Nanobody variants against a fungal CFEM domain-containing protein

The target is a CFEM domain-containing protein from the fungal family Sordariaceae, and the sequence here may cover only one domain of it. The site is a helical surface of mostly aliphatic side chains, mixed with polar and acidic ones.

Target sequence: MKSLLTLLTLAAGLVAAQDLSEIPACAQPCIVDAVSSATTCSLSDYKCWCTAENEPAIVQAGTACVVANCGTDVAVNEVLPAVETFCEEVNAS

Starting nanobody (VHH): EVQLVESGGGLVQPGGSLRLSCAASGFSFRFFNMYWVRQAPGKGLEWVSEISAYDGETKYADSVEGRFTISRDNAKNTLYLQMNSLRPEDTAVYYCAKSLLPDGGLDGDIFSRGQGTLVTVSS

A model of the two together, with the target as the first chain:
């Protein structure tokens, strides 16, 4: 309940740009590389990344890199939830 | 915590059908490849089927291909196995399982499974 009021307040403040800063830094280059290898999206087009077709392709393509850079525990328990949140925000804007 | 809860097992005659369900929680279900595995009495675990998180591609063990259909509903966090033309050799405890990693990991890293649901095929 109170989270919805917080979201409405943030919407009124209008976040003009999303970026990858919410995602653990060790995973960020992996995600960028995965976008390039697994999709035709431009690197500035987050809506393209977060489509039902592209999001799972990017996650699959980036997993080995994220595990190597972040470790398995961080990859599964921190990076994946952060990607979910990132794309939820992208698709809501 | 990861939870996988299988249901839908029971006693069925040869040639019959059952539909198994697996309710998943505690992880980002839509990103993980999902599997059905089974254990017949006195035997080890046998891989039965898998479904890709990426494109929905399905694969089956030779012993069940053409009779079983794996499917998933990411909105409901649920995995299914439709079992048709059941045979006595299909008698087993059936488990749903997830990969350790979203890319399937190495060598079928079946990380987590539930308690299972018993399917008995007997006249």
């Amino acid at each position: 309940m109170k989270s919805l009021l917080t979201l409405l307040t943030l919407a009124a403040g209008l976040v003009a740009a999303q970026d990858l800063s919410e995602i653990p830094a060790c995973a960020q280059p992996c995600i960028v590389d995965a976008v390039s290898s697994a999709t035709t999206c431009s690197l500035s087009d987050y809506k393209c990344w977060c489509t039902a077709e592209n999001e799972p392709a990017i996650v699959q393509a980036g997993t080995a890199c994220v595990v190597a850079n972040c470790g398995t525990d961080v990859a599964v328990n921190e990076v994946l939830p952060a990607v979910e949140t990132f794309c939820e925000e992208v698709n809501a804007s | 915590e990861v939870q996988l809860v299988e249901s839908g097992g029971g006693l069925v005659q040869p040639g019959g059908s059952l539909r198994l369900s697996c309710a998943a929680s505690g992880f980002s279900f839509r990103f993980f490849n999902m599997y059905w595995v089974r254990q017949a009495p006195g035997k080890g675990l046998e891989w039965v089927s898998e479904i890709s998180a990426y494109d929905g591609e399905t694969k089956y063990a030779d012993s069940v291909e053409g009779r079983f259909t794996i499917s998933r509903d990411n909105a409901k966090n649920t995995l299914y196995l439709q079992m048709n033309s059941l045979r006595p050799e299909d008698t087993a405890v059936y488990y749903c399982a997830k990969s350790l990693l979203p890319d399937g990991g190495l060598d079928g890293d079946i990380f987590s499974r539930g308690q299972g649901t018993l399917v008995t095929v007997s006249s």

Nothing here is measured: the structures and the effects on binding all come from a structure prediction model. Numbering is sequential along each chain and follows no antibody scheme.

At the start, the binder's CDR1 lies against target Glu55, Val59, Leu80 and Glu84, CDR2 meets target Ala57 and Gln60, and CDR3 covers target Val59, Thr63, Val67 and Leu80. Every edit is in the binder, and each design is made from, and compared with, the best so far, called the reference.

The first design combines p.Phe31His in CDR1 with p.Pro102Met in CDR3. Both original residues rest on target Val59 and Leu80, and the phenylalanine also reaches target Glu55 and Glu84. From what the model says, the pair likely diminishes binding greatly. No reliable pose emerges. A more polar ring and a less constrained loop could each hurt, but their effects cannot be separated.

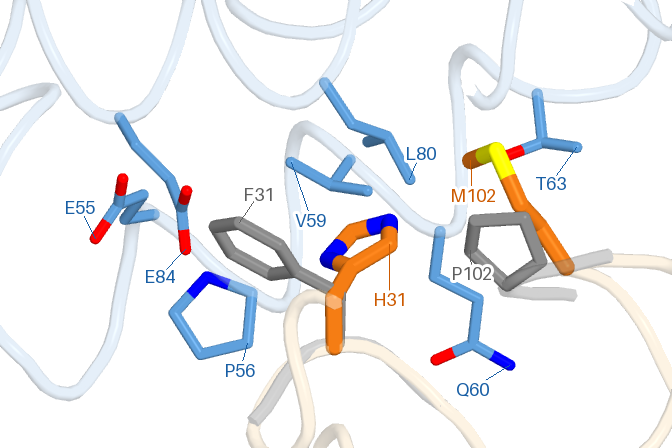
Edits p.Phe31His and p.Pro102Met on the earlier pose, with old side chains gray, new ones orange and target residues, including Val59 and Leu80, blue. Dashes in these pictures mark polar contacts in a single prediction; the description keeps to bonds found in a majority of the models.

In CDR2, p.Ala53Ile enlarges a residue that only grazes target Pro56. With this edit, the binder is predicted to bind far less readily. Its placement becomes uncertain, perhaps because a branched side chain needs more room than this position offers.

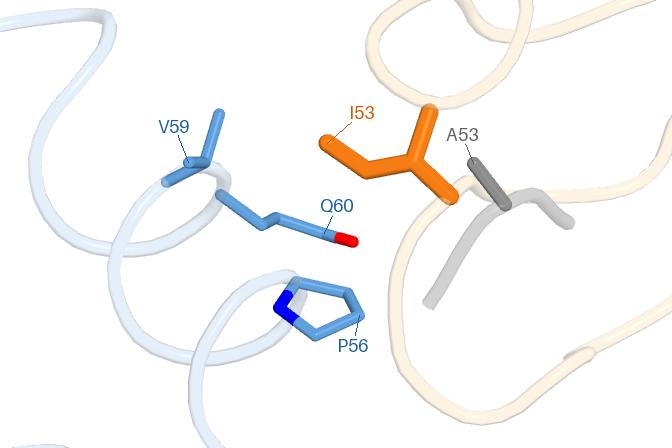
Edit p.Ala53Ile beside target Pro56, Val59 and Gln60.

The edit p.Leu101Asn puts an amide where a CDR3 leucine leans on target Val67. Predicted affinity turns out much lower. There is no dependable pose to inspect, but asparagine is probably a poor partner for a valine, whose side chain offers no hydrogen bonds.

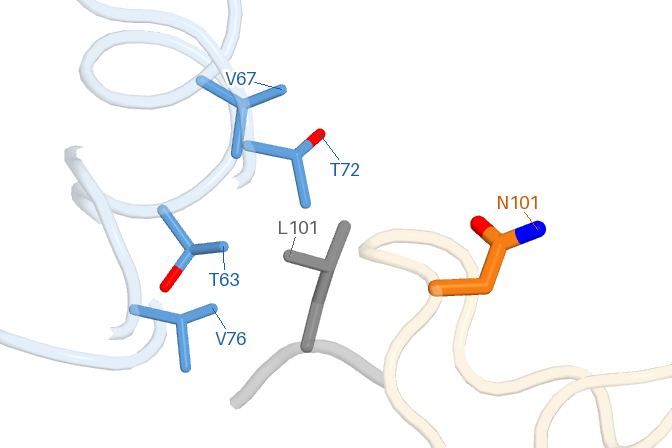
Edit p.Leu101Asn on the earlier pose, near target Thr63, Val67 and Val76.

Next door, p.Leu100Phe replaces a leucine that just brushes target Val76. In terms of binding, this presumably leaves the binder about on par with the reference, and the leucine stays. The ring settles against target Thr72, suggesting that there is room for bulk here but little reward for it.

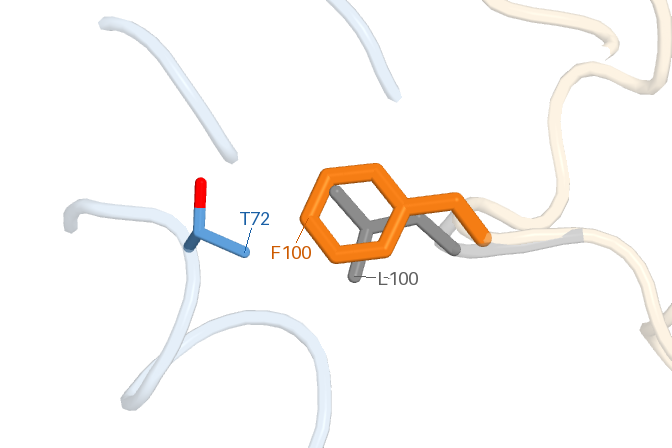
Edit p.Leu100Phe beside target Thr72.

With p.Leu101Trp, the leucine on target Val67 becomes a large aromatic residue. The model indicates that binding likely falls sharply, and it cannot place the binder with confidence. Taken with the asparagine result, this suggests that the position needs leucine's size and shape as well as its hydrophobicity.

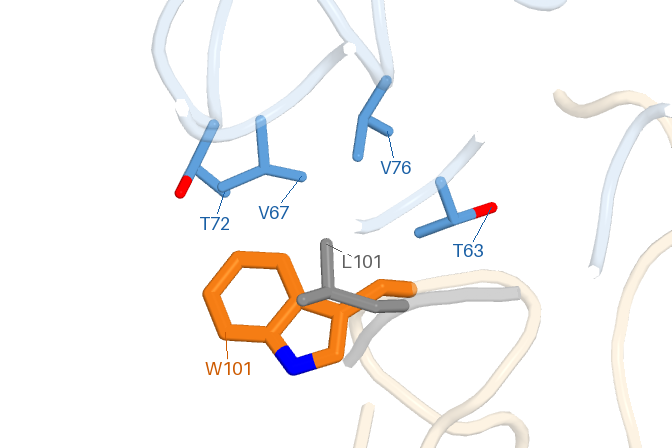
Edit p.Leu101Trp among target Thr63, Val67, Thr72 and Val76.

In CDR1, p.Ser28Thr adds a methyl group to a serine that hydrogen-bonds to target Glu84. The binder is now expected to bind far more readily, and this design becomes the reference. Threonine keeps the bond and also packs against the glutamate. Binder Arg30 gives up its salt bridge and packing with target Glu84 and meets target Pro56, while binder Asn33 and the Phe31 backbone gain hydrogen bonds to target Gln60. The branched side chain may steady the loop in a better-fitting position.

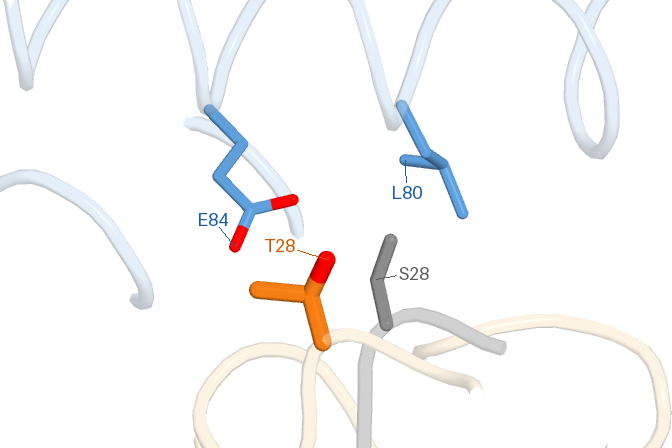
Edit p.Ser28Thr beside target Leu80 and Glu84.

The edit p.Glu57Ser removes a CDR2 charge that has no lasting contact with the target. Computed affinity comes out higher, and the edit is carried forward. Serine makes no steady contact either, so contacts do not explain the gain. Less repulsion from an acidic target is one possibility.

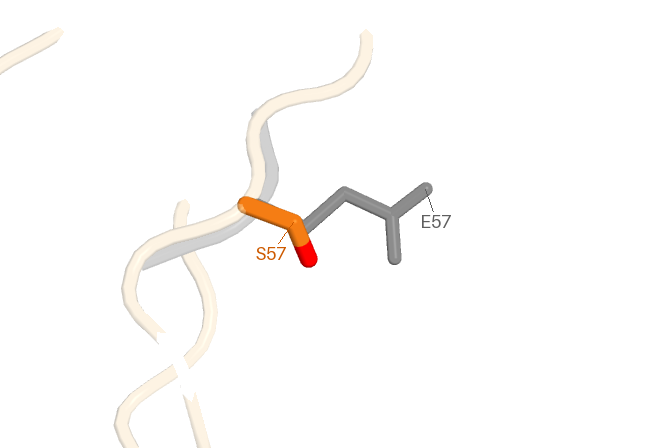
Edit p.Glu57Ser, with no target residue near enough to draw.

Another design pairs p.Phe31Arg with p.Leu101Met. In the reference, the phenylalanine lies on target Glu55, Val59 and Glu84, its backbone hydrogen-bonded to target Gln60, and the leucine touches target Val67. The pair presumably makes the binder far inferior to the reference. No trustworthy pose results. A charge on a nonpolar patch is a plausible cause, though the flexible methionine may contribute.

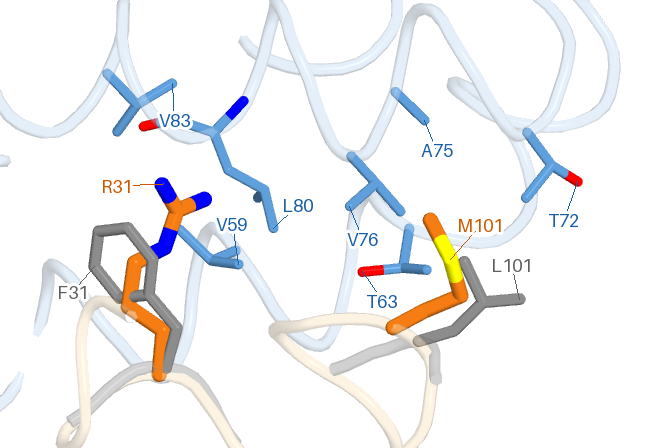
Edits p.Phe31Arg and p.Leu101Met on the earlier pose, near target Val59, Thr63, Val76 and Leu80.

The edits p.Asn33Tyr and p.Asp103Thr alter an asparagine hydrogen-bonded to target Gln60 and an aspartate resting on target Thr63. Going by the model, they likely weaken binding a great deal. The pose shifts, with the tyrosine only skimming target Gln60 and the threonine holding no steady contact. Binder Arg30 leaves target Pro56, and binder Phe31 loses its hydrogen bond to target Gln60 and its packing on target Glu84. Either edit could be unseating CDR1.

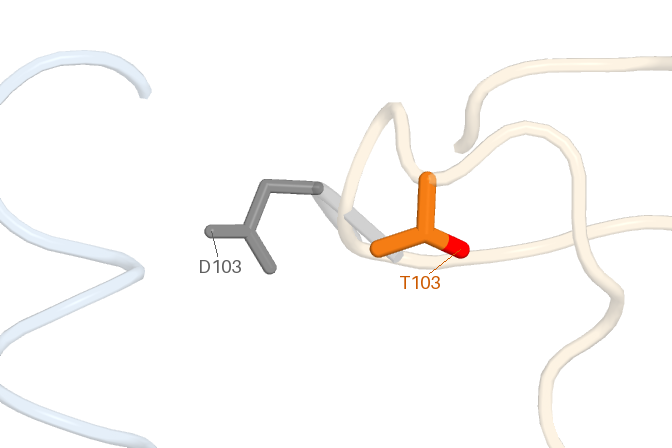
Edit p.Asp103Thr, with the old binder laid onto the new pose and no target residue near enough to draw.

In CDR2, p.Tyr54Ser removes a ring that spans target Ala38, Ala57 and Gln60. So edited, the binder is predicted to bind less readily. Serine reaches only target Ala57. Elsewhere, binder Leu101 picks up target Thr63 and binder Arg30 loses target Pro56. The small alanines probably leave a surface that takes a broad side chain to cover.

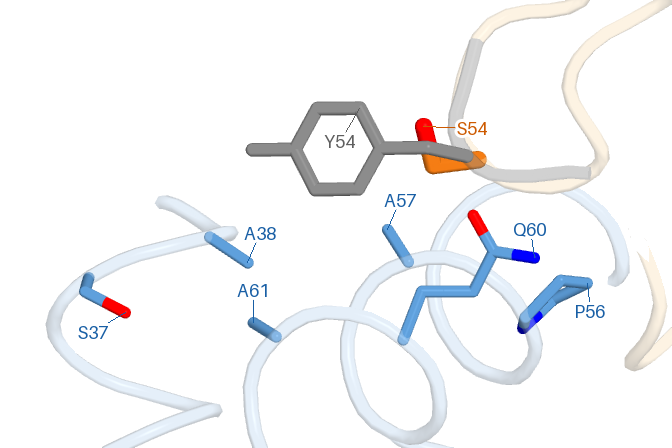
Edit p.Tyr54Ser beside target Ala38, Ala57 and Gln60.

Together, p.Asn33Gly and p.Pro102Ala trim residues that both hydrogen-bond to target Gln60. The proline does so through its backbone while also sitting on target Val59 and Leu80. Modelled affinity turns out far lower, and the pose is left unresolved. Both edits could loosen their loops as well as cost contacts, so neither takes the blame alone.

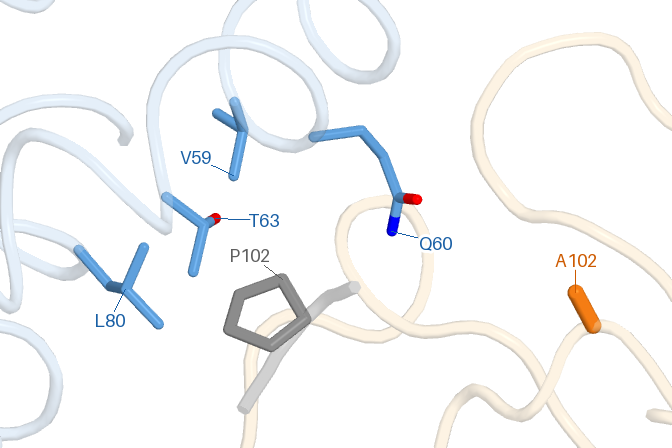
Edit p.Pro102Ala on the earlier pose, near target Val59, Gln60 and Leu80.

The edit p.Asp103Gly strips away the side chain that lies against target Thr63. For binding, this presumably puts the design far below the reference. The model finds no convincing placement. Lost packing, a floppier CDR3 or both may be responsible.

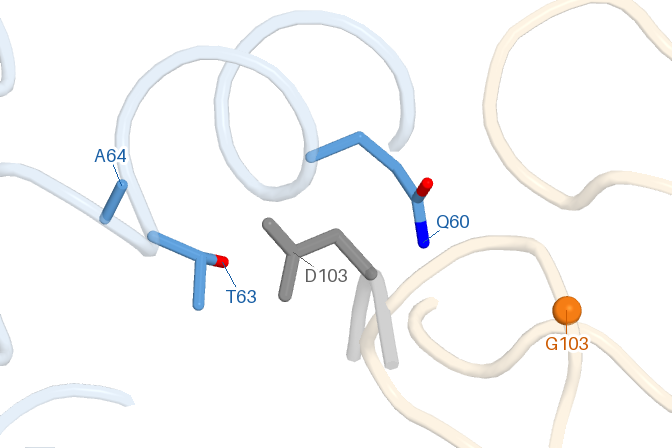
Edit p.Asp103Gly on the earlier pose, near target Gln60, Thr63 and Ala64.

In CDR1, p.Arg30Tyr accompanies p.Phe31Met. The arginine forms a salt bridge with target Glu55 and touches target Pro56, while the phenylalanine contacts target Glu55, Val59, Glu84 and, through its backbone, Gln60. By the model's account, binding likely drops steeply. Without a credible pose, I can only suspect the loss of the charge pair, the flat ring or both.

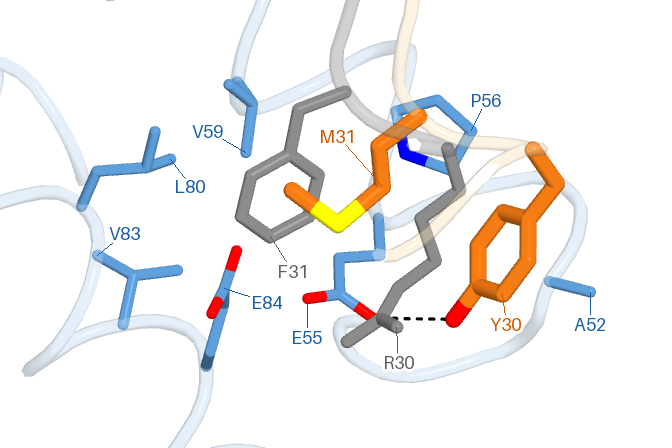
Edits p.Arg30Tyr and p.Phe31Met near target Glu55, Pro56, Val59 and Glu84.

The edit p.Tyr54Phe takes the hydroxyl off the ring covering target Ala38, Ala57 and Gln60, and comes with p.Ser99Thr at a CDR3 position lacking steady target contact. The binder is now expected to bind more readily, and both edits enter the reference. Phenylalanine keeps the same partners and threonine still has none, so the contacts leave the gain unexplained. A ring that sheds water more easily or a firmer loop could account for it.

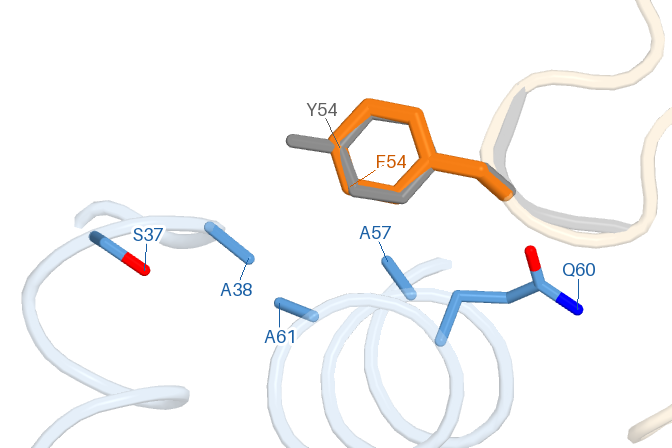
Edit p.Tyr54Phe beside target Ala38, Ala57 and Gln60.

With p.Thr28Arg, a long cation replaces the threonine that packs against and hydrogen-bonds to target Glu84. Predicted affinity ends up lower. The new arginine touches target Pro81 and Glu84, and both it and binder Arg30 form salt bridges with that glutamate. Binder Phe31, however, gains target Pro56 and loses target Leu80 and Glu84. The added charge pairs apparently do not repay the disturbed ring packing.

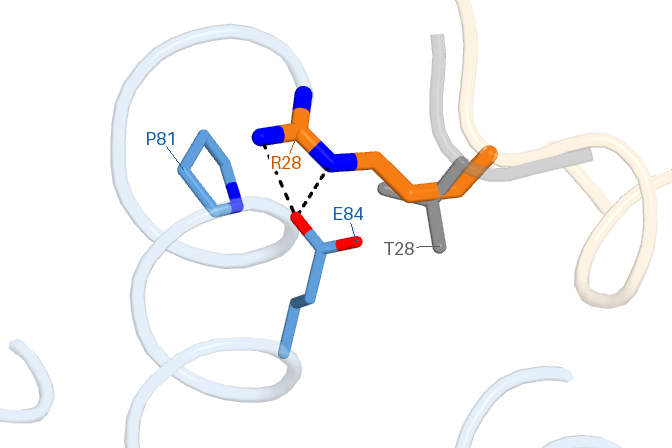
Edit p.Thr28Arg beside target Pro81 and Glu84.

The edits p.Thr28Ser and p.Asp103Phe change that same threonine on target Glu84 and the aspartate on target Thr63. In binding terms, they presumably leave the design well behind the reference. Serine keeps the hydrogen bond and touches target Leu80, while phenylalanine lands on target Pro56, Val59 and Gln60. Binder Arg30 trades target Pro56 for a salt bridge with target Glu84, binder Phe31 meets target Pro56, and the CDR1 hydrogen bonds to target Gln60 vanish. This largely reverses the changes seen with p.Ser28Thr, so serine probably contributes, though the new ring may also crowd CDR1.

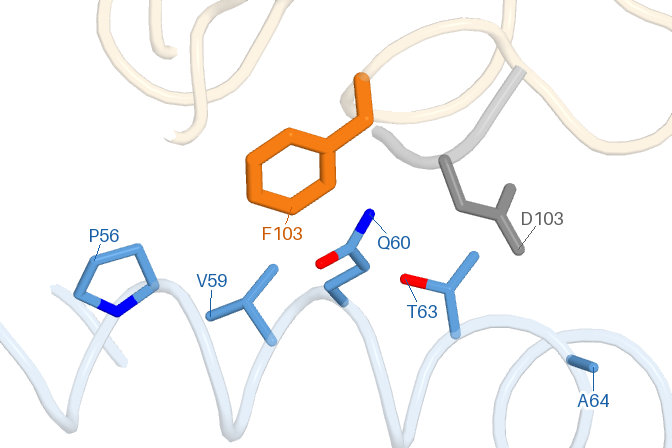
Edit p.Asp103Phe beside target Pro56, Val59, Gln60 and Thr63.

The best-ranked design overall carries p.Ser28Thr, p.Tyr54Phe, p.Glu57Ser and p.Ser99Thr. Its interface is modelled with confidence, and it is predicted to bind far better than the start.

Final sequence: EVQLVESGGGLVQPGGSLRLSCAASGFTFRFFNMYWVRQAPGKGLEWVSEISAFDGSTKYADSVEGRFTISRDNAKNTLYLQMNSLRPEDTAVYYCAKTLLPDGGLDGDIFSRGQGTLVTVSS

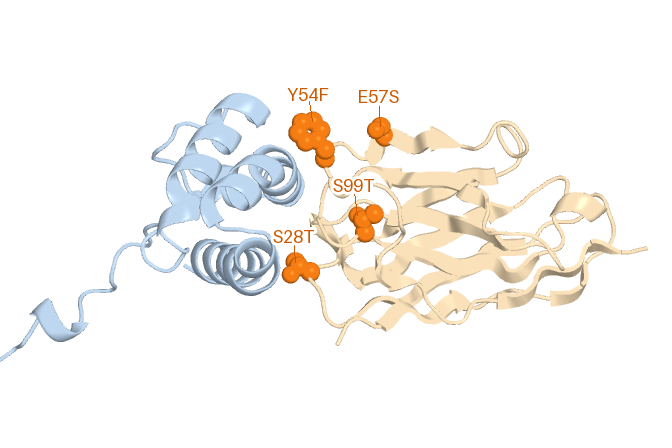
The whole final complex, with the target pale blue, the binder pale orange and the side chains that differ from the start as orange spheres.

The predictions favor a binder that covers the target's aliphatic surface closely while hydrogen-bonding to target Gln60. Binder Phe31 and Pro102 cover target Val59 and Leu80, with binder Phe32 also on that leucine, and binder Asn33 and the backbones of Phe31 and Pro102 supply the hydrogen bonds. Binder Arg30 pairs with target Glu55. Binder positions 30, 31, 33 and 102 change only in combinations, so their individual needs are less certain.

Elsewhere in the binder, the predictions favor threonine at 28 against target Glu84, a small residue at 53, an aromatic ring at 54 over target Ala38 and Ala57, leucine at 101 on target Val67, and aspartate at 103 on target Thr63. Serine is preferred to glutamate at binder position 57, and position 100 accepts leucine or phenylalanine. They argue against bulk at 53, a small side chain at 54, a polar or oversized one at 101, glycine at 103, and extra salt bridges to target Glu84 that come at the expense of CDR1's fit.